User: A tyrosine lies on a strand of my target, an acetyltransferase (GNAT) family protein from Alphaproteobacteria, amid threonines and charged side chains. What does a minibinder need to fit this site?

Target: MTHADTELAVAGSGDLSEIEALVQDAYAPYVARIGMKPGPMRDDYAAHVRAGRLRVLRADGRIAGILALEPQDDALLLDNVAVAPWAQGRGYGRRLLDAAEQVARAQRYERIRLYTHVKMTENIAIYAGRGYRETGRTEVNGLHRVYMEKTLA

Starting binder: SEREEFKEFVEEAKEKEKILKEIVKEIDKEGNALVDLDIKGPKTARYIVFINDKDAKEKSKKILKAFEKKVKVAKSEITEKGNLTMEVKKQ

Predicted starting complex, target first:
């Protein structure tokens, strides 16, 4: 039995440089597909850290993934989930999505919510397979988004 | 329907963006400010005013005050650089 030796913790200011590099690396392949930088590549991670909304998944002393969660009315917004390229293919994406849902349940949100670009078809399929349903579409700053949410038991 | 309610919220958010742009034009006559609308979900819109100006904090305070007279703002922040962020929720 392989034990995953990973830890998910709230990010500190000392993590900022590594977080920003991870985001650039993880989203770089999508720039050509979308034709512009997706929102996470332009986000203010210092603000997320100050607000306590950013978590890091560490593996082998390195940041393997990030999870940004933002409270809304009766939903928790999964604002960003990203896995470092060196850490991909190890189940960390699933671990982060599970953690997001666990946080939402623990904090007694009725639903968890997200949005993604319409061209991120593999992500849309993953979310649909986890019980998220589409709630709407719109264009924001040139980005064509699908909004999805999952009702939590 | 849920889709229709989403569309209605987006249209309302866009109308409020127009109001914000008019306010910004009156206060920032040299055109150094940019208005950005971000739809965070079916019930939350975020408006960001980026101001590249030495008077950015003062202008942001005036913009916020003027906008609040016309639109209920749930949260606001003026950053160290003087940019204004506001969240508006579905009524």
């Amino acid at each position: 039995m392989t034990h995953a030796d990973t830890e998910l913790a709230v990010a500190g200011s000392g993590d900022l440089s590594e977080i920003e590099a991870l985001v650039q690396d993880a989203y770089a392949p999508y720039v050509a597909r979308i034709g512009m930088k997706p929102g996470p590549m332009r986000d203010d991670y210092a603000a997320h850290v100050r607000a306590g909304r950013l978590r890091v998944l560490r593996a082998d002393g390195r940041i393997a993934g990030i999870l940004a969660l933002e409270p809304q009315d009766d939903a928790l917004l999964l604002d960003n989930v990203a896995v470092a390229p060196w850490a991909q293919g190890r189940g960390y994406g699933r671990r982060l999505l599970d953690a997001a849902e666990q946080v939402a349940r623990a904090q007694r949100y009725e639903r968890i919510r997200l949005y993604t670009h319409v061209k991120m078809t593999e992500n849309i399929a993953i979310y649909a397979g986890r019980g998220y349903r589409e709630t709407g579409r719109t264009e924001v700053n040139g980005l064509h988004r699908v909004y999805m949410e999952k009702t939590l038991a | 329907s849920e889709r229709e309610e989403f569309k209605e919220f987006v249209e309302e958010a866009k109308e409020k963006e127009k109001i914000l742009k008019e306010i910004v034009k009156e206060i920032d006559k040299e055109g150094n400010a940019l208005v950005d609308l971000d739809i965070k979900g079916p019930k939350t819109a975020r408006y960001i005013v980026f101001i590249n100006d030495k008077d950015a904090k003062e202008k942001s305070k005036k913009i916020l005050k003027a906008f609040e007279k016309k639109v209920k703002v749930a949260k606001s922040e003026i950053t160290e650089k003087g940019n204004l962020t506001m969240e508006v929720k579905k009524q």

Reply: That is the target's Y147, which meets F6 on the binder's first helix and I39 on its first strand. All the structures and effects on binding described here come from computational prediction, not from laboratory measurement.

User: Taking the starting binder as the current lead, what does E77→D do? E77, on the third strand, has no stable target partner.

Reply: The mutant scores level with the lead and is not kept. The shorter acid finds no partner either, which probably explains the tie.

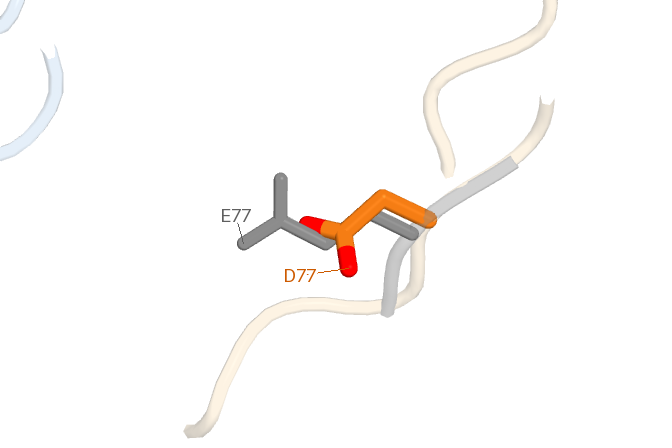
E77→D, with the old side chain gray and the new one orange; target residues, blue in close-ups, are too distant to appear here. Only one of the repeated predictions is pictured each time, with dashes for its possible hydrogen bonds; the description keeps to bonds found in a majority of the models.

User: What about K43→E/K89→E? The binder's loop residue K43 grazes target D74, and K89 on the fourth strand forms a salt bridge with target D73.

Reply: This pair is expected to hurt badly, and the binder can no longer be placed reliably. Two new acids facing an acidic loop suggest repulsion, though neither can be singled out.

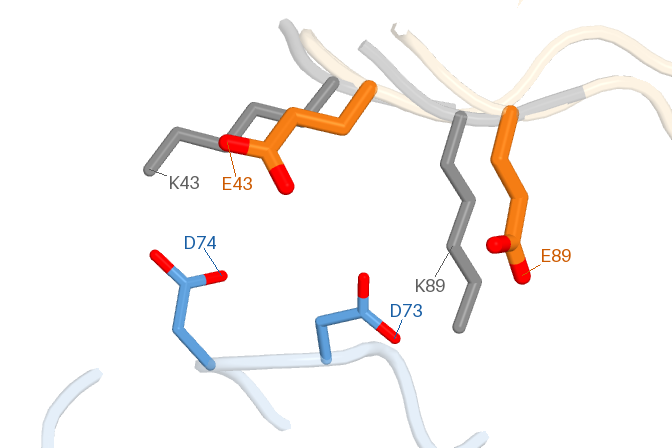
K43→E/K89→E with target D73 and D74.

User: And F6→T/K40→I? F6 rests on target G136, T138 and Y147. K40 pairs with target D79 and hydrogen-bonds to Y115, with a backbone hydrogen bond to Q72.

Reply: The mutant scores far below the lead. Its position is uncertain, and the cause could be lost aromatic packing, the lost charge pair, or both.

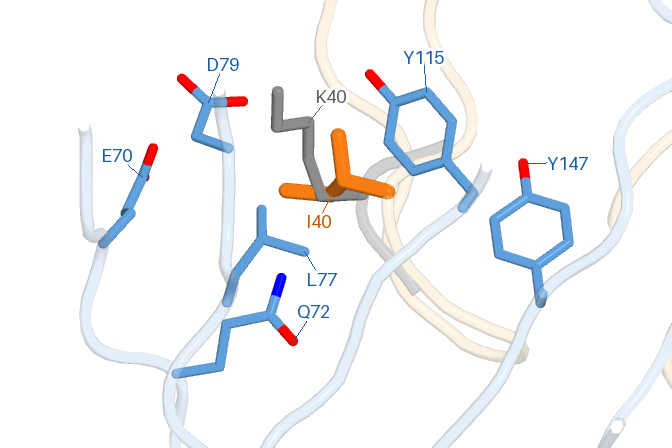
K40→I among target Q72, L77, D79 and Y115.

User: How does F6→L/I39→F fare? Like F6, I39 lies against target Y147. It also touches V140 and makes backbone hydrogen bonds to R145 and Y147.

Reply: The modelled interface deteriorates sharply, leaving no dependable arrangement. Both replacements are hydrophobic, so shape probably matters at one or both positions.

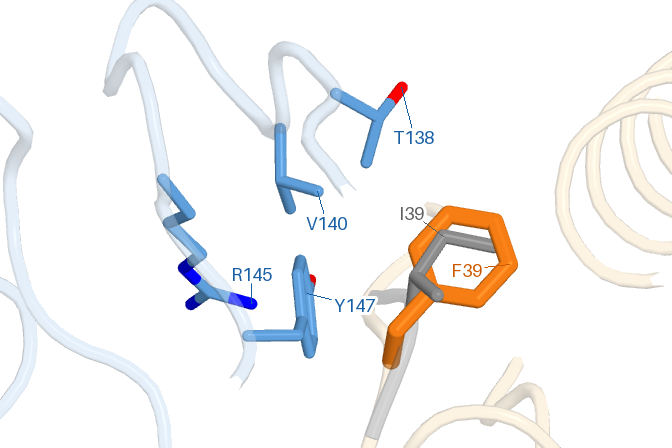
I39→F superimposed on the earlier pose, with target V140, R145 and Y147.

User: What if K40→Y alone replaces the lysine that reaches target D79 and Y115?

Reply: It is expected to hurt greatly, and no convincing complex emerges. Tyrosine can hydrogen-bond, but a bulky neutral ring is presumably a poor substitute for a flexible positive side chain beside D79.

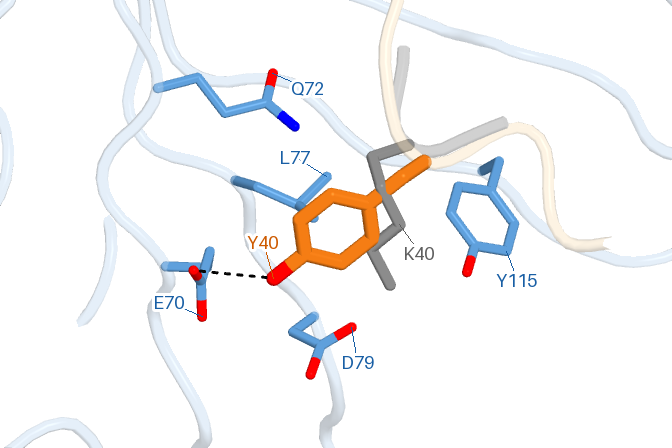
K40→Y with target E70, Q72, D79 and Y115.

User: Consider D36→N/D38→Q on the first strand. D36 hydrogen-bonds to target N141, and D38 forms a salt bridge with target R145.

Reply: The modelled interface is about as good as before, so the lead stays. N36 keeps the hydrogen bond, while Q38 has no lasting partner and I39 loses target V140 and R145. New contacts may compensate: binder F6, K14 and L37 reach target T135, the E139 backbone and V140, respectively.

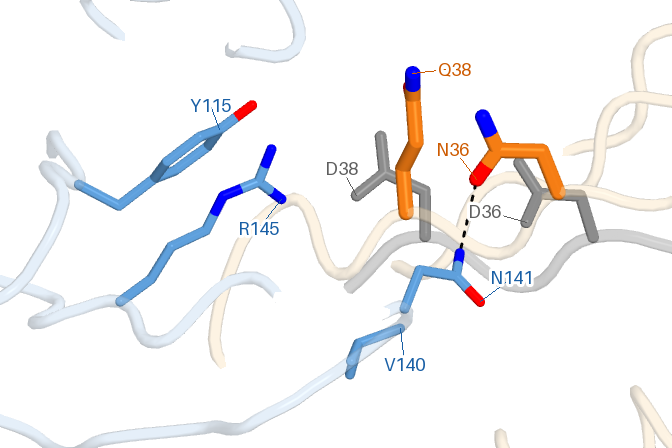
D36→N/D38→Q near target N141 and R145.

User: What does E2→Y do? On the first helix, E2 pairs with target R133 and touches T135, but sits near the similarly charged E149.

Reply: It scores below the lead. Y2 still touches T135 and now hydrogen-bonds to E149, which apparently does not repay the lost salt bridge.

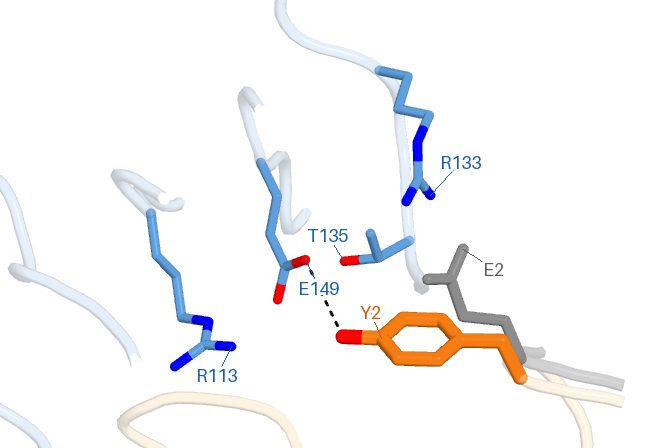
E2→Y with target R133, T135 and E149.

User: And I39→R, where isoleucine nestles against target V140 and Y147?

Reply: The modelled interface deteriorates severely, with no trustworthy placement. A long, charged side chain probably suits this nonpolar patch poorly and may disturb the neighbouring backbone hydrogen bonds.

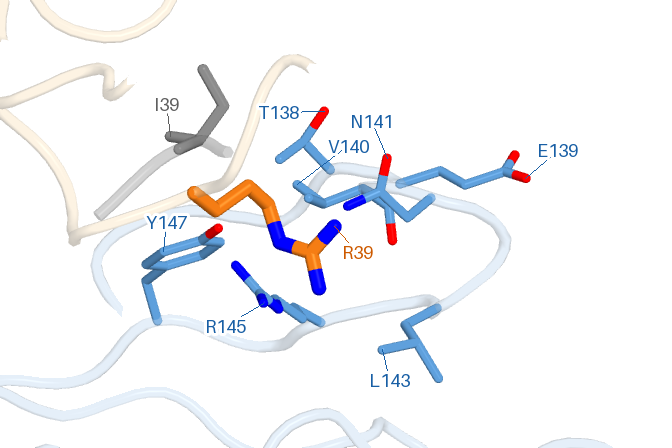
I39→R overlaid on the earlier pose, with target V140, R145 and Y147.

User: G41, on the first strand, only brushes target Q72, R113 and Y147. What happens with G41→Y?

Reply: That mutant scores far below the lead, and its docking is unresolved. There may be no room for a ring, or the backbone may need glycine's flexibility as it enters the loop.

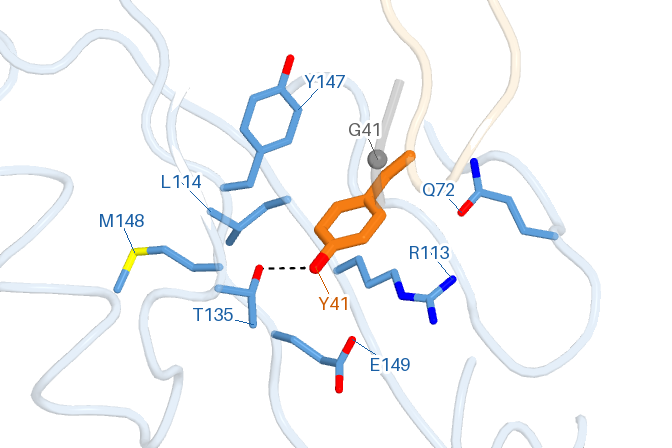
G41→Y with target Q72, R113 and Y147.

User: How about D36→V/R46→Y? D36 bonds to target N141, while R46 on the second strand pairs with target E70 near the positive R53.

Reply: Together they are expected to hurt a great deal. No reliable geometry is available to inspect, but removing a hydrogen bond and a salt bridge plausibly outweighs any relief from repulsion.

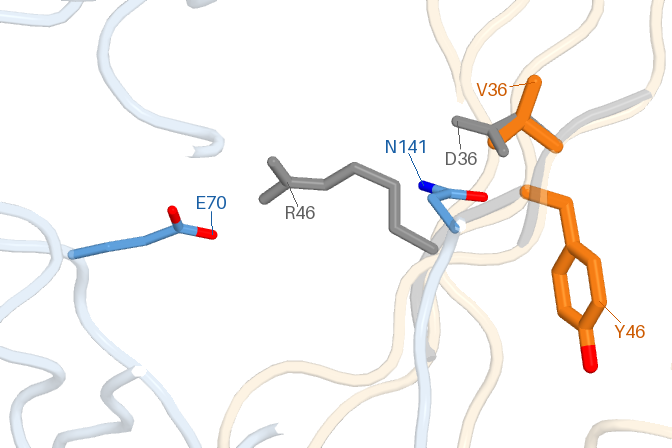
D36→V/R46→Y mapped onto the earlier pose, with target E70 and N141.

User: What does F6→D do by itself, where the ring covers target G136, T138 and Y147?

Reply: It scores far below the lead, without a settled position on the target. Glycine leaves a flat surface that a ring can cover, whereas a small acid would likely pack poorly and be costly to bury.

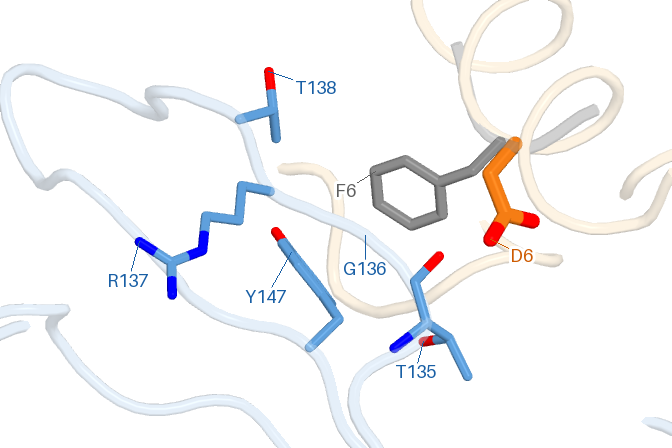
F6→D set on the earlier pose, with target G136, T138 and Y147.

User: And R3→N/V10→Y on the same helix? R3 leans on target E134, and V10 on T138.

Reply: The modelled interface deteriorates. N3 only skims target T135 and G136, while Y10 keeps T138 and hydrogen-bonds to the E139 backbone. Binder I39 loses its backbone bond to target R145, so the pair may shift how the binder sits.

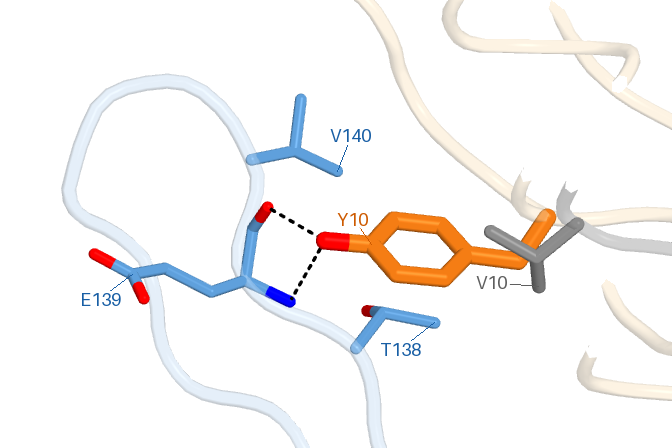
V10→Y with target T138, E139 and V140.

User: What about K89→R, at the lysine that touches and pairs with target D73?

Reply: This is expected to help, and the mutant becomes the current lead. R89 keeps the salt bridge, perhaps with better geometry from its broad charged tip. Elsewhere, binder E17 gains a hydrogen bond to target N141, L37 takes over from I39 against target V140, and V10 leaves target T138.

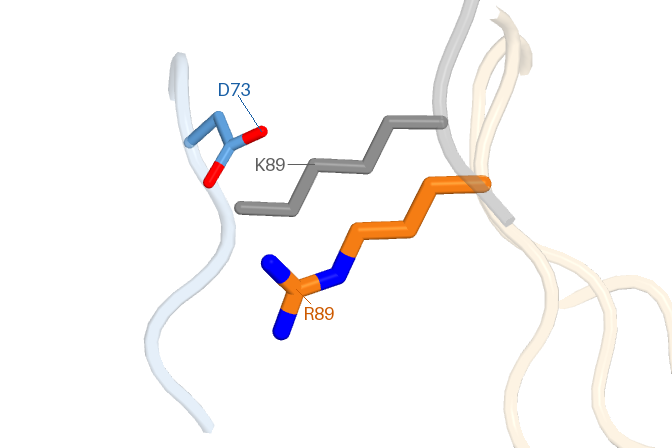
K89→R beside target D73.

User: From that lead, how does D38→F/R89→N fare? The old residues form salt bridges with target R145 and D73, respectively.

Reply: The modelled interface deteriorates greatly. F38 lies against target Y115 and R145, and N89 holds nothing consistently. Binder K40 leaves target D79 and Y115 for E70, and I39 loses its backbone bond to R145. The ring may displace K40, but losing the D73 pairing could matter too.

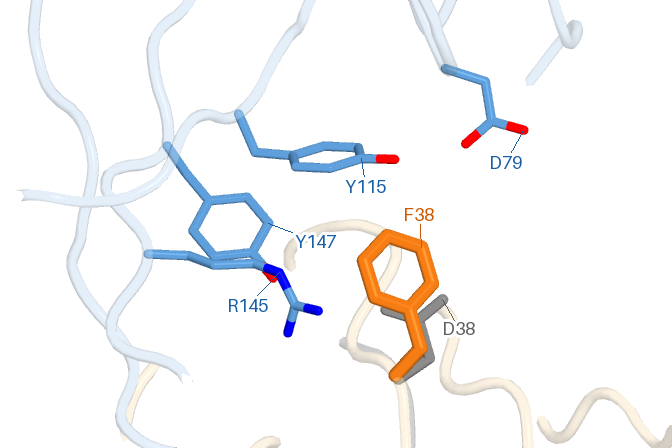
D38→F with target D79, Y115 and R145.

User: And E17→Y/L34→E? E17 on the first helix hydrogen-bonds to target N141, while L34 on the first strand has no regular contact.

Reply: The mutant scores above the current lead and takes its place. Y17 both bonds to N141 and rests against it, and E34 forms a salt bridge with target R42. Binder F50 also meets R42, and V10 returns to target T138. Either replacement, or both, could account for the gain.

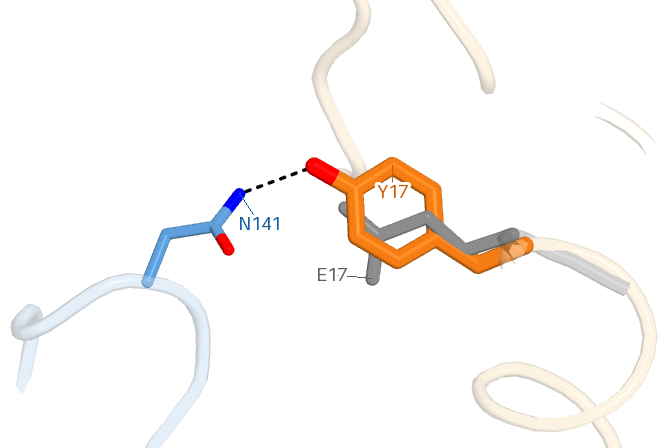
E17→Y beside target N141.

User: What does E34→F do to that pairing with target R42?

Reply: It is expected to hurt, so E34 stays. F34 lies against R42, and binder D36 picks up a salt bridge to that arginine. This suggests that a charge pair from position 34 is worth more than ring packing there.

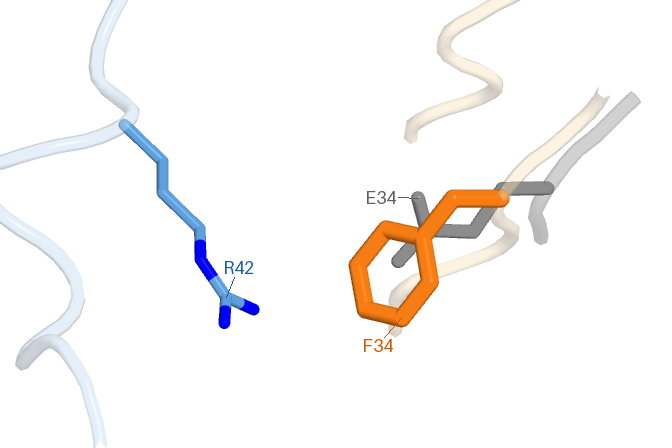
E34→F beside target R42.

User: Which design is best overall?

Reply: The one carrying E17→Y/L34→E/K89→R, which scores far above the start and has a confidently predicted interface.

Its sequence: SEREEFKEFVEEAKEKYKILKEIVKEIDKEGNAEVDLDIKGPKTARYIVFINDKDAKEKSKKILKAFEKKVKVAKSEITEKGNLTMEVRKQ

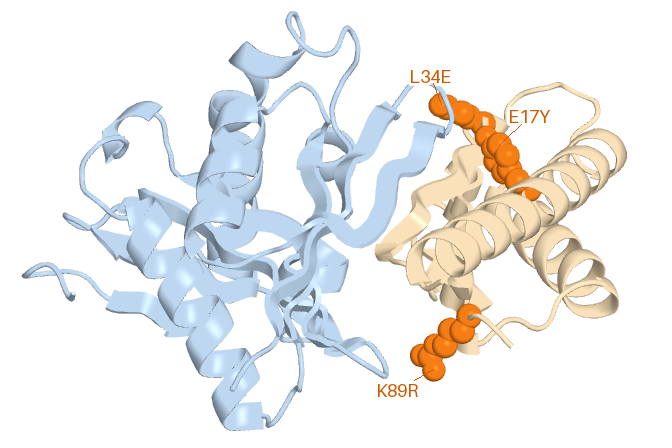
The whole final complex, with the target pale blue, the binder pale orange and side chains that differ from the start as orange spheres.

User: So what does this target want from a binder?

Reply: The predictions favor a closely fitted centre around target Y147: an aromatic F6, a branched hydrophobic I39 with its backbone hydrogen bonds, and glycine at 41. Around it they favor complementary charges, with binder K40 facing target D79, R89 facing D73 and E34 facing R42.

Binder Y17 against target N141, K43 against D74 and R46 against E70 also feature in the best model, though these positions change only in paired mutants. Binder D36 and D38 tolerate a joint switch to amides. E77 accepts aspartate in the starting design, but pairs with target R50 in the best one, so that tolerance may not carry over.

The predictions disfavor an acid at 6, arginine at 39, tyrosine at 40 or 41, and acids at both 43 and 89. They also argue against trading a salt bridge for a ring, as at 2 and 34, even when the ring makes contacts of its own.